# Redesigning a minibinder against a Bacteroidota metallophosphoesterase family protein

The starting design is an 89-residue minibinder, modelled with two strands lying against its target, a metallophosphoesterase family protein from Bacteroidota. All structures and binding effects described here are computed rather than measured.

Target sequence: MSVSSDKYYYSFKQGPVYWIILDTGEDKPDDHPVYAGIVDFDGYREEQARWLEQVVQQKDFLDAPYRVVMMHIPPFHSGDWHGTTHCRKAFDPIFDKHKIDIVISGHTHRYGVHPPSEEHRYPIIIGGGPKEGNRTIIYFTADQTSLNIEMKRDDGEVVGVYEIKR

Starting design: GSSIYLPLLLGKETEDGRYTYLVLVFDDDDDDDDDSDDDDVEAFLSLLRQLGMFFRAEEDEDEDADEVEAELEALVKELLDFIERRRRR

A model of the two together, with the target as the first chain:
Amino acid sequence: MSVSSDKYYYSFKQGPVYWIILDTGEDKPDDHPVYAGIVDFDGYREEQARWLEQVVQQKDFLDAPYRVVMMHIPPFHSGDWHGTTHCRKAFDPIFDKHKIDIVISGHTHRYGVHPPSEEHRYPIIIGGGPKEGNRTIIYFTADQTSLNIEMKRDDGEVVGVYEIKR
Amino acid sequence: GSSIYLPLLLGKETEDGRYTYLVLVFDDDDDDDDDSDDDDVEAFLSLLRQLGMFFRAEEDEDEDADEVEAELEALVKELLDFIERRRRR
């Protein structure tokens, strides 16, 4: 279960947004008995961090109006589990230094918009869990001058909004 | 249990020149990870690829933004329902 494929983590430009998809692995430590000694999620996250250092130097990344990361385990607002703290350690310094505009995550099953703060200088938007009544879809609308986010529950209720103006 | 994370990102330029993106965060809360069906995961990934191909098809310039949004919402609802049916046994 060692993962070195770039199929599960990747980046691309589409319209005004440069998208970065990270594969954060699991929350439990690698030596947890449930993994039977065959995982290296810590090494996998560090591999992705090294890859991300290359991505942030690309012209498409630097020139994009918005840079948005998708990652399952949020680096904040998910407690102090090993996977969460390792995601923070591996990725937050890069996000902060290289002006990531938004982080989109899941994992907690508690949807919410977490605006920039002293802990993290980017918003973190966390989608809801998979059960009926808690599922969400996150809609972005973007052009050169603004990016708007609307998070809707599957009953249609808007449960989160966020806006970036340029 | 373990989580299966399958981020879905679908983007399309609308007629007013803006881009609309749908972001769906799948978060599998199933306690029965060892019984996970790899064939079902592959069928799910095939569905995602088909949805991605649909949204990357050549856009009709006359298609209005409300119609595009409705199509995207319908496809995402079908995907959510598909995921839920797999979790109900």

The binder's second strand pairs with a target strand, with Tyr19, Tyr21 and Val23 making backbone hydrogen bonds to target Ala142, Phe140 and Ile138, respectively. Binder Tyr21 and Val23 join Leu9, from the first strand, around target Trp19. Farther along, binder Asp27 meets the target's loop histidines His72, His107 and His109. The binder's second helix rests against target Arg135, Ile137 and Tyr139.

Each candidate carries one or more replacements and is compared with the baseline, the best design up to that point.

## Thr20Lys

Thr20Lys is flagged as probably binding more tightly than the starting design in the prediction. On the binder's second strand, threonine only grazes target Phe140 and Thr141, whereas the longer lysine lies against Thr141.

The binder also shifts. Its Phe54 meets target Tyr139, while its second helix gives up contacts, including the salt bridge from Glu73 to target Lys152. The gain may come from the lysine's packing, the new seating or both. Lys20 is carried forward.

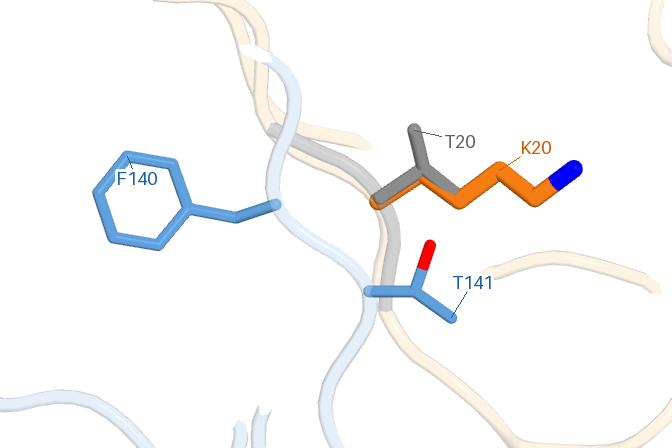
Thr20Lys beside target Phe140 and Thr141, with the old side chain in gray, the new one in orange and target residues in blue. Here and below, any dashes link polar atoms that lie close in one sampled model; some don't hold up in repeat predictions, and the text doesn't count them.

## Phe44Tyr

The predicted outcome of Phe44Tyr is no change in engagement of the target. The replacement adds a hydroxyl to a ring on the binder's first helix. Although the pose moves, neither ring keeps a consistent contact with the target, so the hydroxyl seems to have no partner there. Phe44 stays.

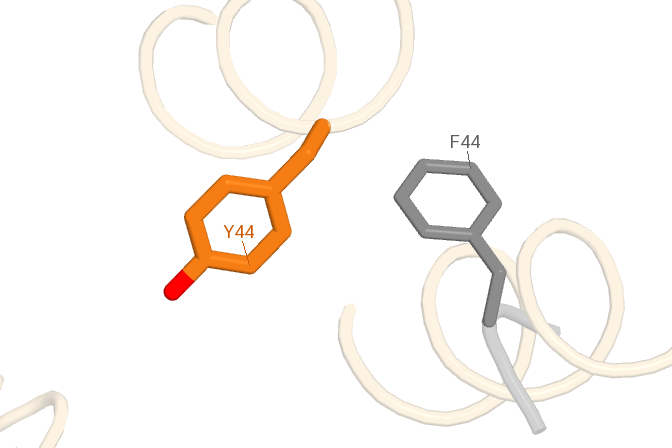
Phe44Tyr, with the old binder overlaid on the new pose and no target residue near enough to draw.

## Lys12Phe

Relative to the baseline, Lys12Phe leaves the computed association essentially unaltered. Lysine and phenylalanine both merely brush target Gln14 from the binder's first strand. An aromatic ring generally helps when it has a surface to cover, and this one apparently finds little. The replacement is not kept.

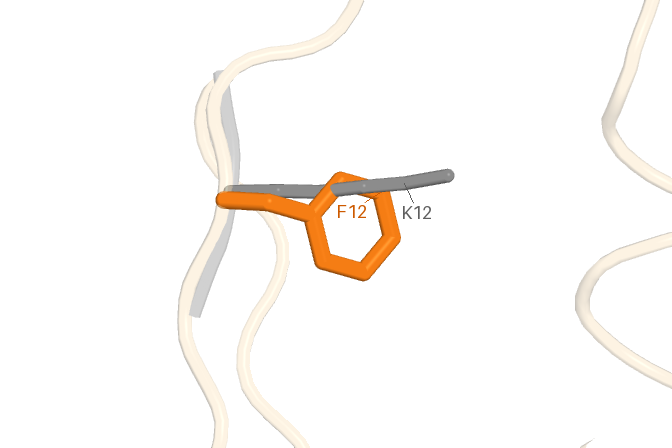
Lys12Phe, with no target residue close enough to show.

## Val25Gln

The prediction flags Val25Gln as probably tighter than the baseline. Valine, on the binder's second strand, sits against target Ser105 and Gly127. Glutamine is longer and ends in an amide, and it forms a hydrogen bond to the backbone of Ser105.

As the pose adjusts, binder Tyr5 gains contact with target Met71, and binder Asp27 stops packing against target His72. The likeliest source of the gain is a polar side chain reaching a backbone group that valine cannot bond to. Gln25 joins the baseline.

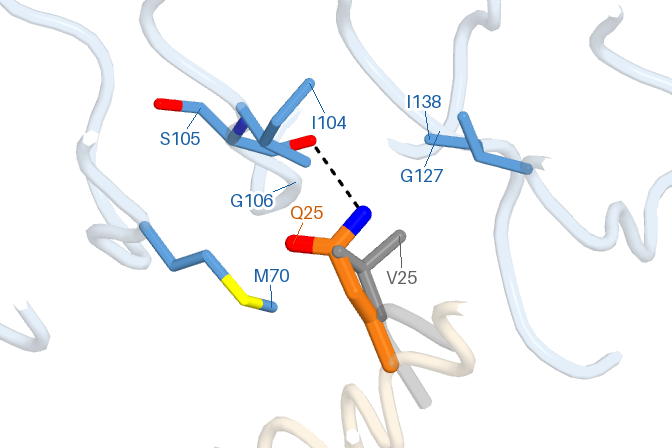
Val25Gln among target Met70, Ile104, Ser105, Gly106, Gly127 and Ile138.

## Tyr21Leu

For engagement of the target, the modelled outcome of Tyr21Leu is a loss. Tyrosine reaches from the second strand across target Gln14, Val17, Trp19 and Phe140, and hydrogen-bonds to the Gln14 backbone. Leucine preserves the strand pairing and the contacts with Trp19 and Phe140, but lets go of Gln14 and Val17.

Nearby, binder Val23 trades target Trp19 for Ile138, and new contacts from binder Leu9 and Tyr19 fail to compensate. The site appears to favor tyrosine's reach and polar tip over a smaller, purely hydrophobic group. Tyr21 stays.

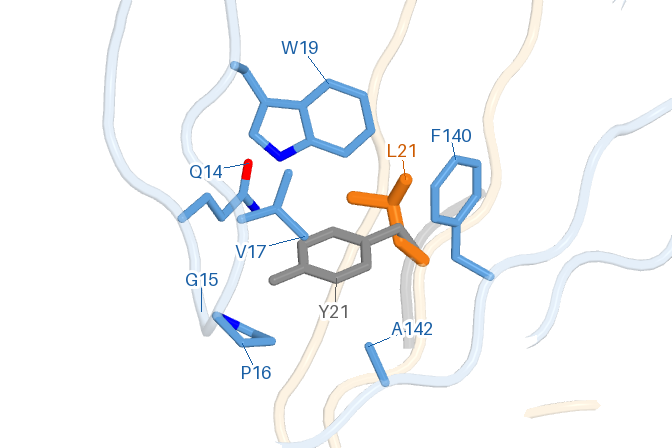
Tyr21Leu with target Gln14, Val17, Trp19, Phe140 and their neighbors.

## Lys12Phe with Gln25 present

Against the baseline that now contains Gln25, Lys12Phe again makes no appreciable difference to the predicted association. Lysine has no lasting target contact here, and phenylalanine only skims target Gln14. The position still looks peripheral, and Lys12 is retained.

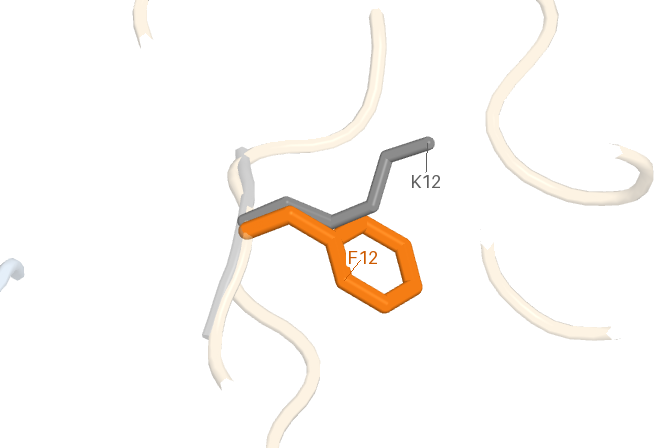
Lys12Phe, with no target residue within drawing distance.

## Tyr5His/Asp27Arg

Tyr5His/Asp27Arg is flagged as probably looser than the baseline in the model. On the first strand, Tyr5 lies against target Met71 and His72, while the smaller histidine touches target Phe12 instead.

On the second strand, Asp27 hydrogen-bonds to target His72, to the backbone of His107 and, through its own backbone, to His109. Arginine, longer and opposite in charge, gives up these bonds. It leans on target His72, bonds to the backbone of target Gly25 and forms a salt bridge with target Glu26. The binder shifts, and its Gln25 exchanges the bond to target Ser105 for packing.

The new salt bridge apparently cannot repay these losses, though neither replacement can be blamed alone. Both are dropped.

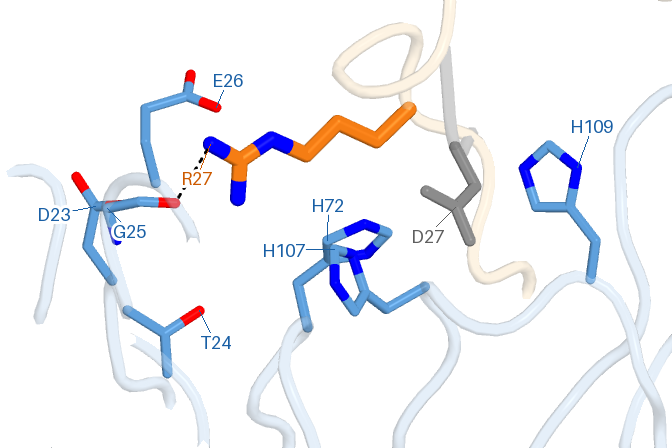
Asp27Arg near target Gly25, Glu26, His72, His107 and His109.

## Phe44Tyr with Gln25 present

On this baseline too, the expected outcome of Phe44Tyr is unchanged engagement. Neither side chain settles against the target. Farther along the first helix, binder Leu51 picks up contact with target Ile137, without evident benefit. Phe44 remains.

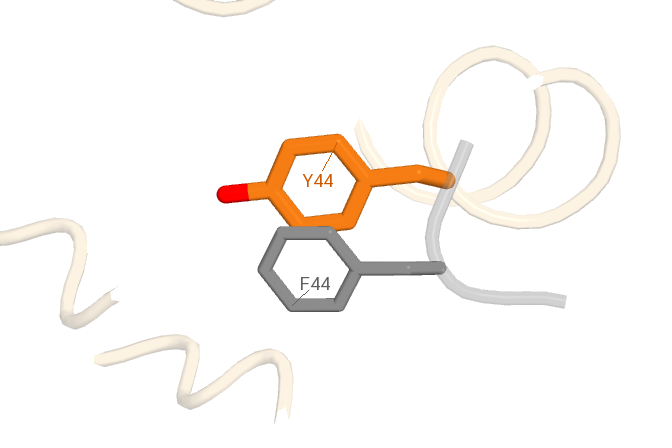
Phe44Tyr, with no target residue near enough to appear.

## Leu9Gln/Asp40Glu

Relative to the baseline, Leu9Gln/Asp40Glu weakens the predicted association. Leu9, on the first strand, nestles against target Phe12 and Trp19. Glutamine keeps these neighbors, adds target Met70 and hydrogen-bonds to target Gln14, but puts an amide in largely hydrophobic surroundings. On the first helix, Asp40 contacts target Pro130 and forms a salt bridge with target Lys131. Glutamate, despite its equal charge, loses the bridge and scarcely reaches Pro130.

Binder Gln25 also moves its hydrogen bond from target Ser105 to Ile104, binder Asp27 loses its bond to target His109, and binder Tyr5 leaves target Met71. Burying the amide, breaking the bridge or these indirect changes could each contribute. Neither replacement is kept.

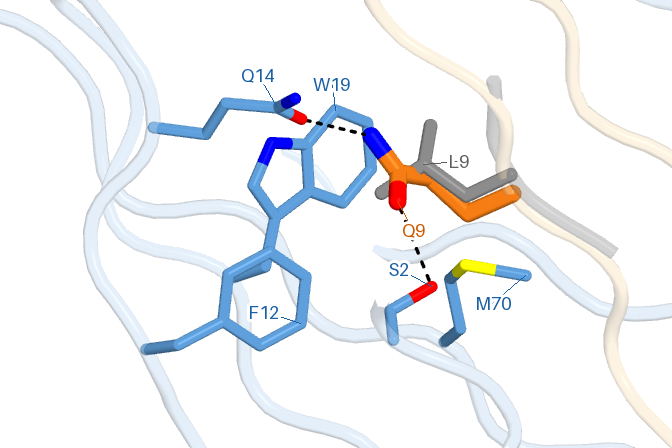
Leu9Gln with target Ser2, Phe12, Gln14, Trp19 and Met70.

## Gln25His

The computation flags Gln25His as probably looser than the baseline. Glutamine's hydrogen bond to the target Ser105 backbone disappears, and histidine makes only glancing contact with target Gly106, Gly127, Gly128 and Thr136. Binder Asp27 loses its bond to target His109, although binder Leu9 gains target Met70.

Taken with the earlier valine, this suggests that polarity alone is insufficient, and that glutamine's flexible reach places a bonding group where a stiff ring does not. Gln25 stays.

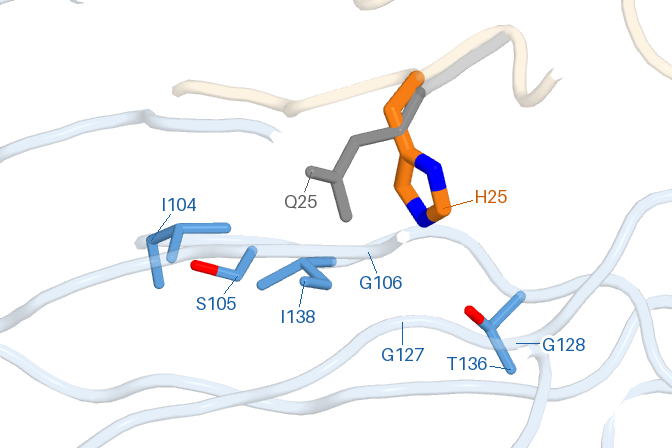
Gln25His among target Ile104, Ser105, Gly106, Gly127, Gly128, Thr136 and Ile138.

## Leu47Pro

The computed outcome of Leu47Pro is about the same engagement as before. Leucine, on the first helix, rests against target Arg135, while proline holds no regular contact. Proline also tends to disrupt helices, so the contacts do not explain the lack of a penalty. The baseline keeps Leu47.

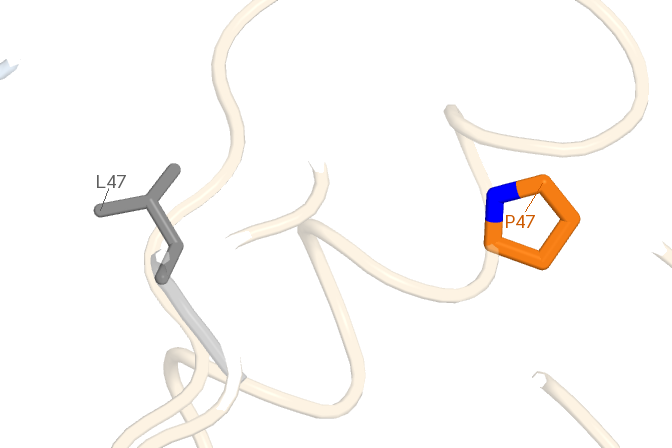
Leu47Pro, with the old binder superimposed on the new pose and no target residue close enough to draw.

## Tyr19Thr

Compared with the baseline, Tyr19Thr does not noticeably alter the modelled association. Threonine gives up tyrosine's packing against target Gln14, Gly15 and Pro16 but retains the backbone bond to target Ala142. Binder Val23 gains packing against target Ile138.

Threonine suits strands well, and the backbone pairing may matter more here than the ring. Tyr19 stays in the baseline.

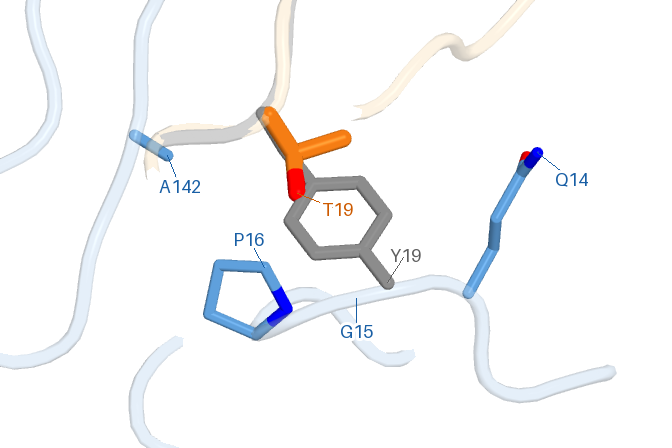
Tyr19Thr beside target Gln14, Gly15, Pro16 and Ala142.

## Arg18Thr/Ser36Val

Arg18Thr/Ser36Val is flagged as probably far tighter than the baseline in the prediction. On the second strand, Arg18 lies against target Thr141 and Asp143, which the shorter threonine hardly reaches. In the binder's loop, Ser36 only brushes target Lys131, whereas valine sets its nonpolar side chain against target Pro130.

The pose shifts and brings nearby aspartates into play. The backbone of binder Asp35 hydrogen-bonds to target Lys131, while binder Asp40 packs against that lysine and gains a salt bridge to target Arg135. Better seating of this acidic stretch on a basic target loop plausibly explains the large gain, but neither replacement is tested alone. Both are carried forward.

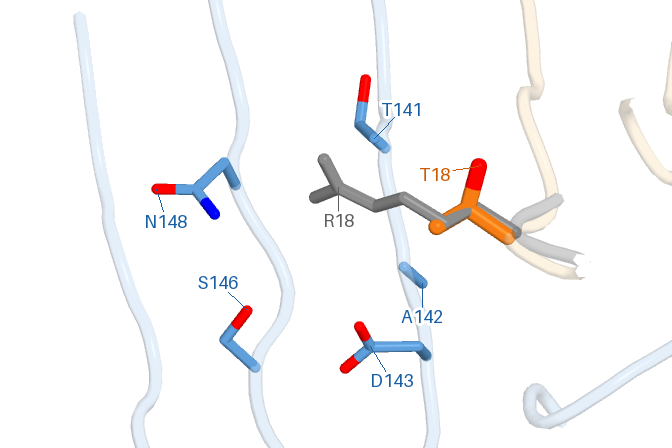
Arg18Thr with target Thr141, Ala142, Asp143, Ser146 and Asn148.

## Asp37Thr/Leu51Gly

The predicted outcome of Asp37Thr/Leu51Gly is improved engagement. At binder loop position 37, both aspartate and threonine only graze target Lys131. On the first helix, Leu51 packs against target Ile137, while glycine leaves just faint contact with Ile137 and Tyr139.

These local contacts do not explain the gain. Elsewhere on the helix, however, binder Ala43 now meets target Arg135, and binder Phe44 meets target Pro130 and Arg135. Removing bulk or a loop charge may let the helix settle differently, though the contributions cannot be separated. Both replacements enter the baseline.

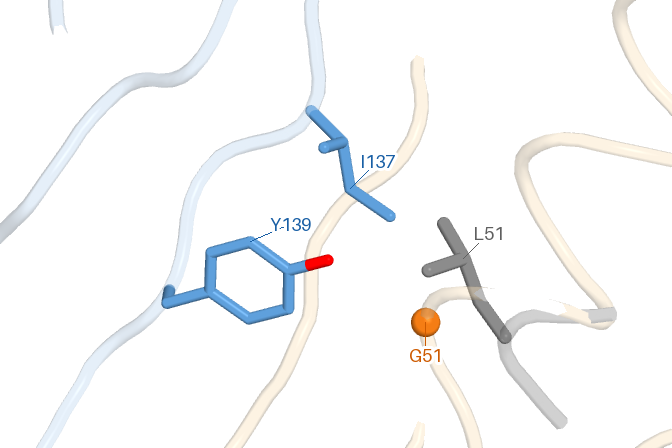
Leu51Gly beside target Ile137 and Tyr139.

## Asp28Val

Relative to the baseline, Asp28Val leaves the expected association much the same. Aspartate, at the end of the second strand, has no stable target contact, and valine reaches target Pro130. That proline already touches binder Val36 and Phe44, so further packing may add little. Asp28 stays.

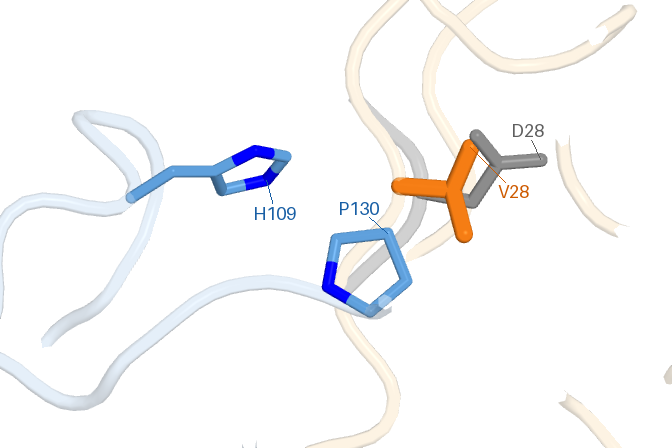
Asp28Val near target His109 and Pro130.

## The final design

The best design overall is Arg18Thr/Thr20Lys/Val25Gln/Ser36Val/Asp37Thr/Leu51Gly. It is predicted to bind far better than the starting design, and its interface is modelled with confidence.

Final sequence: GSSIYLPLLLGKETEDGTYKYLVLQFDDDDDDDDDVTDDDVEAFLSLLRQGGMFFRAEEDEDEDADEVEAELEALVKELLDFIERRRRR

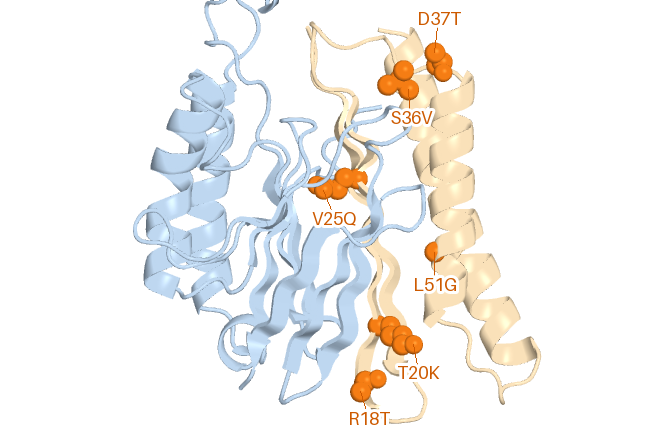
The final complex, with the target in pale blue, the binder in pale orange and side chains that differ from the start as orange spheres.

## What this target wants from a binder

The predictions favor a strand paired with target Ile138, Phe140 and Ala142, with hydrophobic side chains at binder positions 9, 21 and 23 gathered around target Trp19. Tyrosine suits position 21, where it also bonds to the target Gln14 backbone, and lysine is preferred to threonine at position 20. The ring at position 19 appears dispensable, and an aromatic at position 12 adds nothing evident.

Farther along, they favor well-placed polar groups: glutamine at binder position 25 for the target Ser105 backbone, and probably aspartate at 27 for the target histidines. Target Pro130, Lys131 and Arg135 appear best served by nonpolar packing from binder Val36, Ala43 and Phe44, together with the charge of binder Asp40, though this evidence comes from paired replacements.

The predictions argue against leucine at binder position 21, histidine at 25, and the pairs Tyr5His/Asp27Arg and Leu9Gln/Asp40Glu. Each gains contacts somewhere but gives up an existing hydrogen bond to the target's backbone, which suggests that those bonds are worth protecting.